The target was the hydrolase TatD from Sutterellaceae.

Target sequence: MTGMRLFDSHCHINSKEFDEDREEVIARMKESGLTGAVVIGCEDPELKPLRALLSQHPGYLWGAWALHPEYQDVDHEPTVEEICSANADPNFVAVGETGLDYYWHKPPCPWQVERFLRHIEAAKRLGKPLIIHARDAESEAVDILKSENAGETGFVLHCFSSTAEVAKKALDAGGMIGINGNMTFKRSVAIQDACAAIPMDRILAETDCPYLAPVPKRGRRNEPSFVAYTVAKIAALHQIAAEEAARMTEANARRFFRLPPPVSGE

Starting nanobody, numbered sequentially along the chain: QVQLVETGGGLVQPGGSLKLSCAASGSLSSIYTMGWYRQAPGKQRELVATMSTNGAIISEDSVKGRFTISRDNAKNTVYLQMNSLKPEDTAVYYCNAADDIDRDYQYWGQGTQVTVSS

Predicted starting complex, target first:
Amino acid sequence: MTGMRLFDSHCHINSKEFDEDREEVIARMKESGLTGAVVIGCEDPELKPLRALLSQHPGYLWGAWALHPEYQDVDHEPTVEEICSANADPNFVAVGETGLDYYWHKPPCPWQVERFLRHIEAAKRLGKPLIIHARDAESEAVDILKSENAGETGFVLHCFSSTAEVAKKALDAGGMIGINGNMTFKRSVAIQDACAAIPMDRILAETDCPYLAPVPKRGRRNEPSFVAYTVAKIAALHQIAAEEAARMTEANARRFFRLPPPVSGE
Amino acid sequence: QVQLVETGGGLVQPGGSLKLSCAASGSLSSIYTMGWYRQAPGKQRELVATMSTNGAIISEDSVKGRFTISRDNAKNTVYLQMNSLKPEDTAVYYCNAADDIDRDYQYWGQGTQVTVSS
Repeated sequence: MTGMRLFDSHCHINSKEFDEDREEVIARMKESGLTGAVVIGCEDPELKPLRALLSQHPGYLWGAWALHPEYQDVDHEPTVEEICSANADPNFVAVGETGLDYYWHKPPCPWQVERFLRHIEAAKRLGKPLIIHARDAESEAVDILKSENAGETGFVLHCFSSTAEVAKKALDAGGMIGINGNMTFKRSVAIQDACAAIPMDRILAETDCPYLAPVPKRGRRNEPSFVAYTVAKIAALHQIAAEEAARMTEANARRFFRLPPPVSGE
Repeated sequence: QVQLVETGGGLVQPGGSLKLSCAASGSLSSIYTMGWYRQAPGKQRELVATMSTNGAIISEDSVKGRFTISRDNAKNTVYLQMNSLKPEDTAVYYCNAADDIDRDYQYWGQGTQVTVSS
């Protein structure tokens, strides 16, 4: 805990991959200096267990819920009112993961756009920021966010995997950029170039665990404590100390998600 | 590490059916996709069908409507139901498991032969 302040802005520790050791993973988060994390629910069956997990870790684990764009042919599309209700609890700090996925579902996908617009409207009504999934659809997702003025309440492009040009487009629309372990991969030169060009105050550090473990943890189950490796790479690209990058990205997350101040030690 | 074991290959007449199974074991939590590729003699290995952990599916056009990928999460097993088989479906079929972003982190089974007799 040597002065490192970290935050994981996007994780799935609620997923079955953590059922055997979830509490040990959370203990490692605290030991590594994480001051909290945002835990993501991606479909209706996850919502009740997510609420239970958050209630077990008040002031430390925060939530977000949306119906993820990968899910086609669902039994029920959530209405704006249902999305609002799912995220109304103060422990839910964003509406997400929502957006567009043209890798798994080749366009045109009007059902994804309609779903995305409902989540944007819900976030506006709640006054909560959006967590955005965009795959092979980043420029279109930003266009929609811009036309809906989503930068006013905030949005983050989660799991950024695109170019500096796309990053600039999102920043100009008032967005934040989510940087996770994929940025550390040897082949991720374009993502690294983009990361170096993004101002530090517009970066959210994240894992997307259990997936995308950063170098040198490739091949292992990712977990929130591994965000430190991604932050170290961010720091190197911005030519600042790792502790400074950690503090800045943690502060960015608390500001973006409007988190309450840490509980006083007294 | 991930280990993949395919079963279900064999010899079948044109128009027949086979069901392939791939049982996965090992460190599966880093794996986002599971699917099937095939390689005919003298040809490159090609995608047949793949499925994300969230159930999204990509299938090659030549097998759409004939082949169906599915998964049994309790058994960590992915299946390929192959109907209306044609001689051009003759190939070795390989199970694949991957982190679909970092192509350096993928795993292959040893393959199972499917032969559709003329």

All structures and binding effects described here came from computation rather than measurement.

The first mutant carried I58K in the binder's CDR2, where isoleucine had rested against target Y103 and W104. Given this replacement, predicted binding rose. Lysine kept both contacts, probably because its long methylene chain could lie along aromatic rings while its charge stayed solvated. Binder D61 also gained a salt bridge to target K106. This mutant became the template, the best design so far and the basis for further replacements.

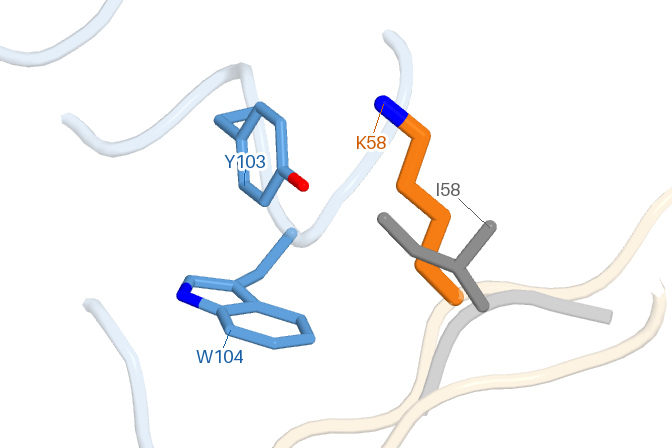
I58K beside target Y103 and W104, with the old side chain gray, the new one orange and target residues blue. Here and below, any dashes link polar atoms that lie close in one sampled model; a bond that most other predictions lack is treated as absent in the text.

M51I in CDR2 was paired with D104Y in CDR3. The methionine had only grazed target W104, and the aspartate had lain at the fringe of target R187 and R218. As a result of the pair, much predicted affinity was lost, and the binder could not be placed reliably. Removing an acid near arginines may have been costly, but M51I could equally have disturbed its loop.

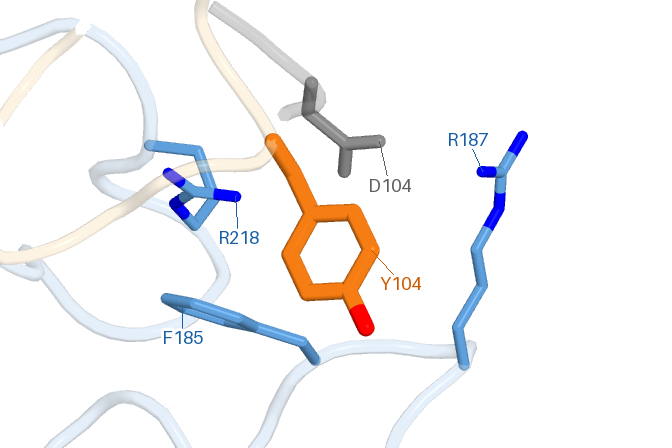
D104Y laid onto the template's pose, near target F185, R187 and R218.

S52D replaced a CDR2 serine that had hydrogen-bonded to target E70 and touched target W104. The binder bearing it fell far short of the template in the prediction, and its position was uncertain. Aspartate would have exchanged a hydrogen-bond donor for a negative charge beside E70, probably repelling it.

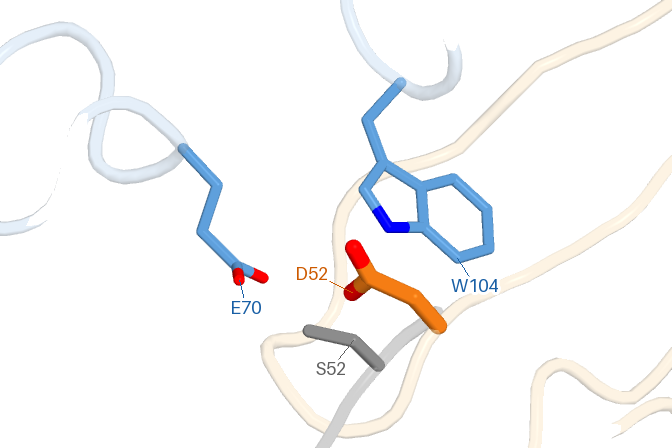
S52D beside target E70 and W104.

D102I altered a CDR3 aspartate that had lain against target F185 and formed a salt bridge with target R218. Modelled binding dropped sharply, and no dependable arrangement emerged. Isoleucine might have suited the phenylalanine, but it could not pair with arginine, which suggested that charge mattered here.

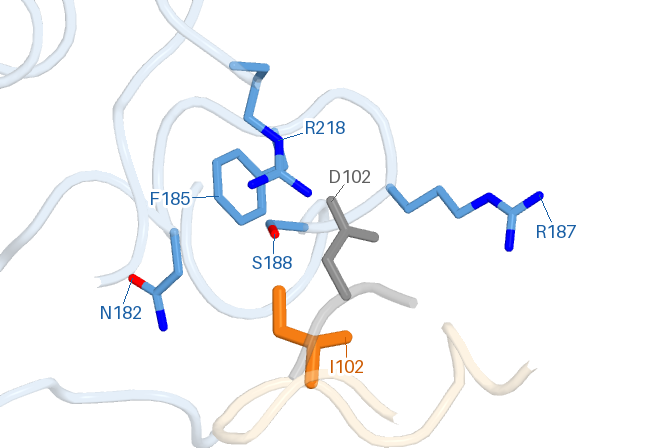
D102I among target F185, R187 and R218.

M51F and S52E changed adjacent CDR2 residues, the methionine at the edge of target W104 and the serine bonded to target E70. With both present, expected affinity was largely lost and the binding mode was unresolved. An acid beside E70 was again a plausible cause, although the bulk of F51 may have contributed.

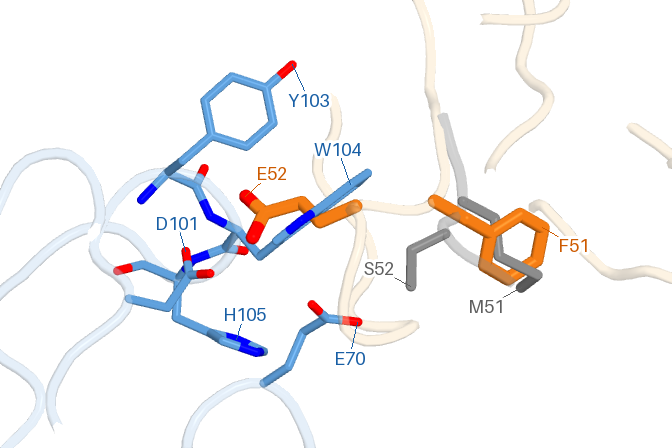
S52E and M51F laid onto the template's pose, near target E70, Y103 and W104.

S52H was combined with D102E, changing both the serine at target E70 and W104 and the aspartate at target F185 and R218. This binder was predicted to underperform the template by a wide margin, without a trustworthy placement. Histidine could still donate a hydrogen bond and glutamate kept the charge, so added size at either position may have been responsible.

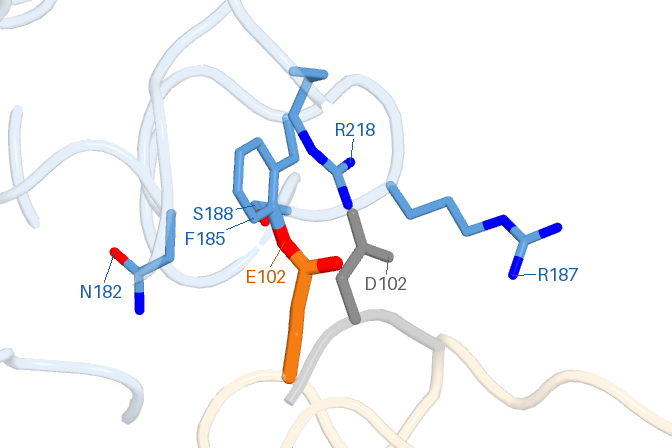
D102E among target F185, R187 and R218.

Y105P replaced a CDR3 tyrosine that had leaned on target R218 and G219. Computed binding rose. Proline retained only the G219 contact, while binder D99 gave up its salt bridge with target R218, met target Y211 and hydrogen-bonded to the backbone of target L212. Proline restricts backbone rotation and may have settled the loop into a better fit. The template now included Y105P.

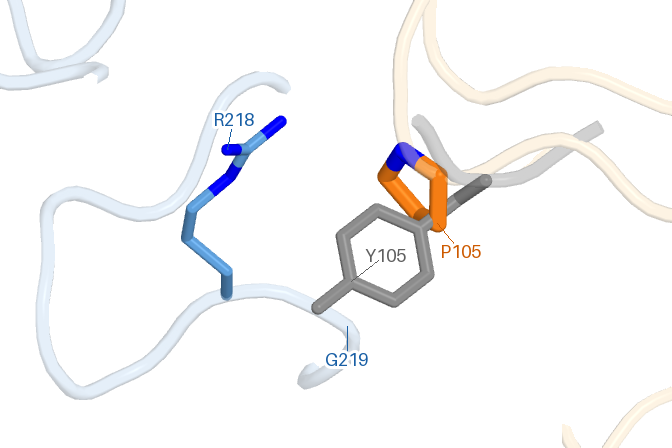
Y105P beside target R218 and G219.

T33V in CDR1 accompanied N54R in CDR2. The threonine had touched target W104, and the asparagine had hydrogen-bonded to target E70 and Y71. As a result of these replacements, predicted affinity was gained. Valine stayed against W104, while arginine lay along H68, E70 and Y71 and formed a salt bridge with E70. In CDR1, S29 left target E17 and R221, but L28 and S30 found hydrogen bonds to the backbones of target R221 and P210, respectively. A greasier neighbour for the tryptophan and a cation for the glutamate both made chemical sense, though neither could be credited alone. Both entered the template.

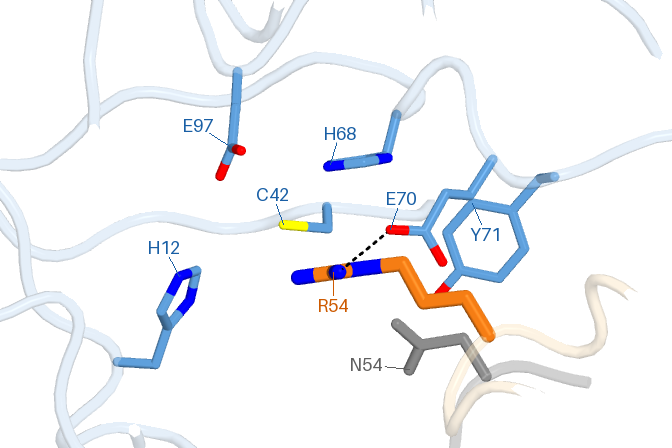
N54R near target H68, E70 and Y71.

L28F and Y32F both lay in CDR1. The leucine had bonded through its backbone to target R221; the tyrosine had hydrogen-bonded to target E70, W104 and R135 and rested against Y211. The binder bearing the pair underperformed the template in the model. F28 preserved the backbone bond, and F32 still touched W104 and Y211, but the tyrosine's hydrogen bonds vanished, as did that from binder S30 to target P210. The missing hydroxyl was the likelier cause, although it was not tested separately.

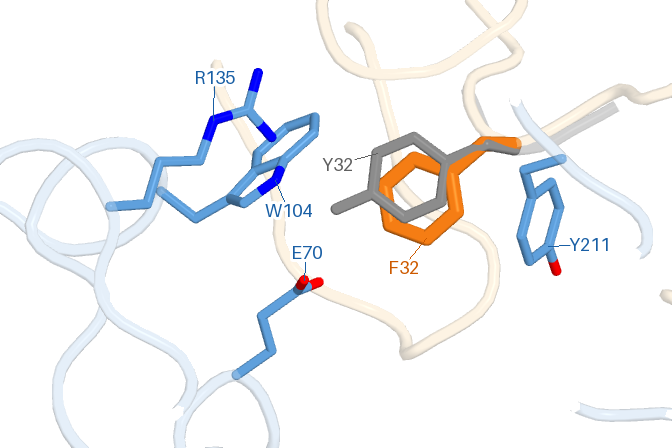
Y32F among target E70, W104, R135 and Y211.

S52F and R54P replaced the CDR2 serine at target E70 and W104 and the arginine spanning target H68, E70 and Y71. Given these changes, predicted binding dropped steeply, leaving the geometry in doubt. Neither new side chain could bond to E70, and crowding by phenylalanine or loop strain from proline may have added to the loss.

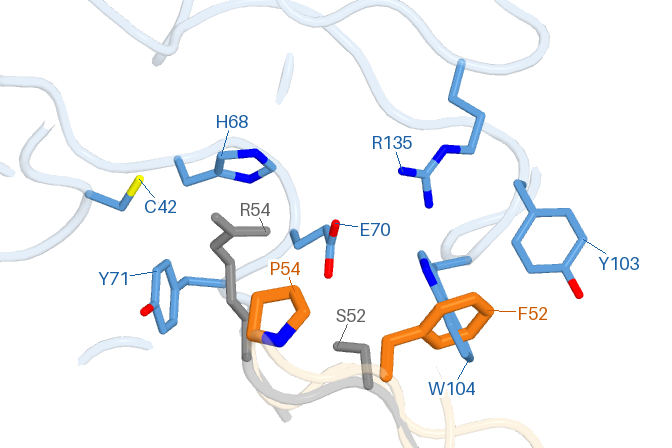
R54P and S52F laid onto the template's pose, near target H68, E70, Y71 and W104.

R54K altered that same arginine, with its salt bridge to target E70, on its own. Computed affinity was neither clearly gained nor lost. Lysine touched target H68, E70 and Y71 and reached C42, but formed no salt bridge. A long, positive side chain thus seemed sufficient without that particular pairing. The template kept R54.

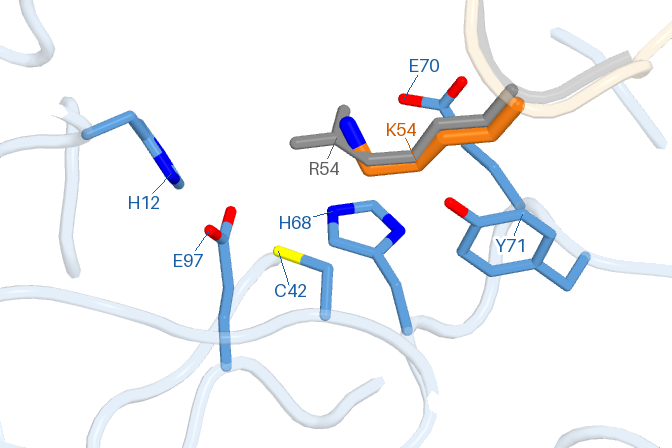
R54K near target C42, H68, E70 and Y71.

Y32Q replaced the CDR1 tyrosine lodged among target E70, W104, R135 and Y211. The binder bearing it was predicted to perform far below the template. Glutamine retained only the Y211 contact, and binder L28 and S30 lost their bonds to the target backbone. Polarity alone apparently could not substitute for a ring that both filled the space and positioned a hydroxyl.

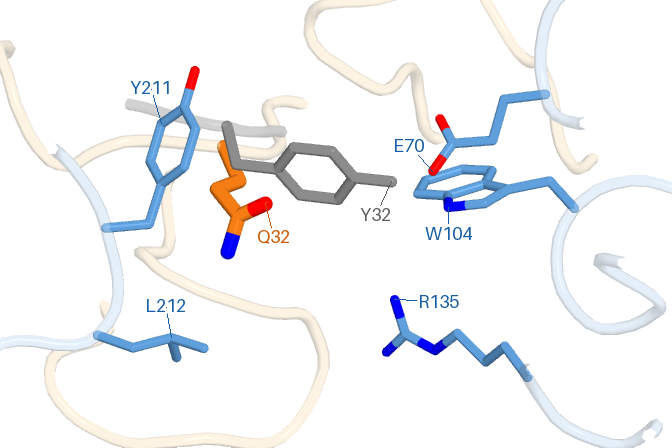
Y32Q among target E70, W104, R135 and Y211.

D99R changed the CDR3 aspartate that had hydrogen-bonded to the backbone of target L212. Modelled binding dropped. The binder shifted, R99 lay against target R221, and the backbone contacts of binder L28 and S30 were lost. A long cation probably fitted poorly near this arginine-rich loop, and new bonds from binder D100 and I101 to target R135 did not compensate.

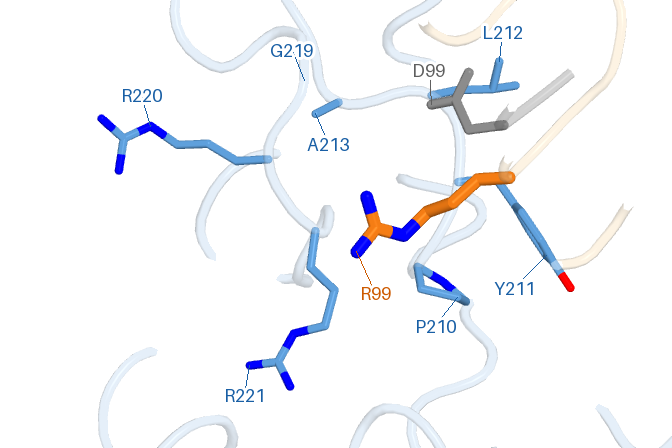
D99R near target L212, R220 and R221.

S30E in CDR1 was paired with I101L in CDR3. The serine had bonded to the backbone of target P210 and touched Y211; the isoleucine had nestled against target Y103, W104 and R135. As a result of the pair, a large loss of affinity was predicted. E30 met target G219 instead, L101 left the aromatic residues for L212 while keeping R135, and binder Y32 lost its hydrogen bond to R135. Either a longer side chain at 30 or altered branching at 101 could have spoiled the fit.

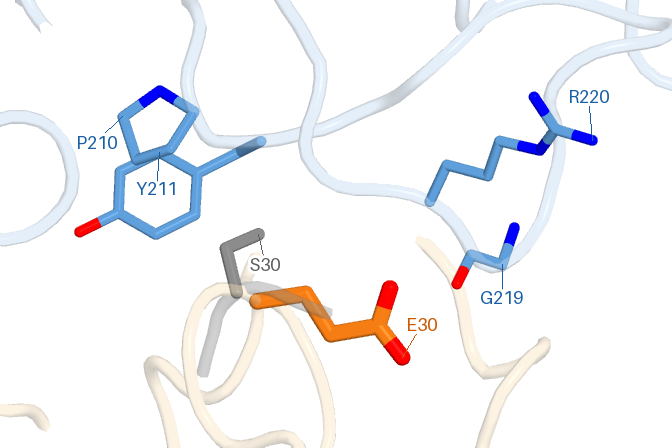
S30E near target P210, Y211 and G219.

The best design overall carried T33V, N54R, I58K and Y105P. It was predicted to bind far better than the starting nanobody, with a confidently modelled interface.

Final sequence: QVQLVETGGGLVQPGGSLKLSCAASGSLSSIYVMGWYRQAPGKQRELVATMSTRGAIKSEDSVKGRFTISRDNAKNTVYLQMNSLKPEDTAVYYCNAADDIDRDPQYWGQGTQVTVSS

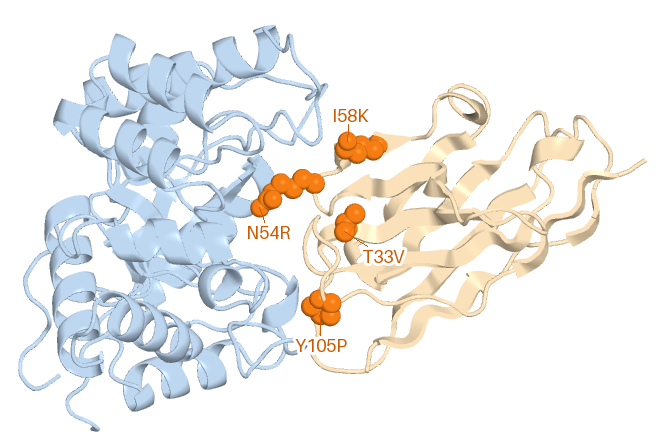
The final complex, with the target pale blue, the binder pale orange and side chains that differ from the start as orange spheres.

The predictions favored a binder that surrounded target W104 with Y32, V33, A56, I101 and the chain of K58, and met target E70 with the hydroxyls of Y32 and S52 and a long cation at 54. Near target R187 and R218 they favored acids, supplied by binder D100, D102 and D104, with proline following at 105. Binder S30 and D99 provided short polar side chains for the target backbone at P210 and L212. The changes to avoid, by these predictions, were acidic or bulky residues at 52, loss of the tyrosine at 32, arginine at 99, and a hydrophobic residue in place of the aspartate at 102.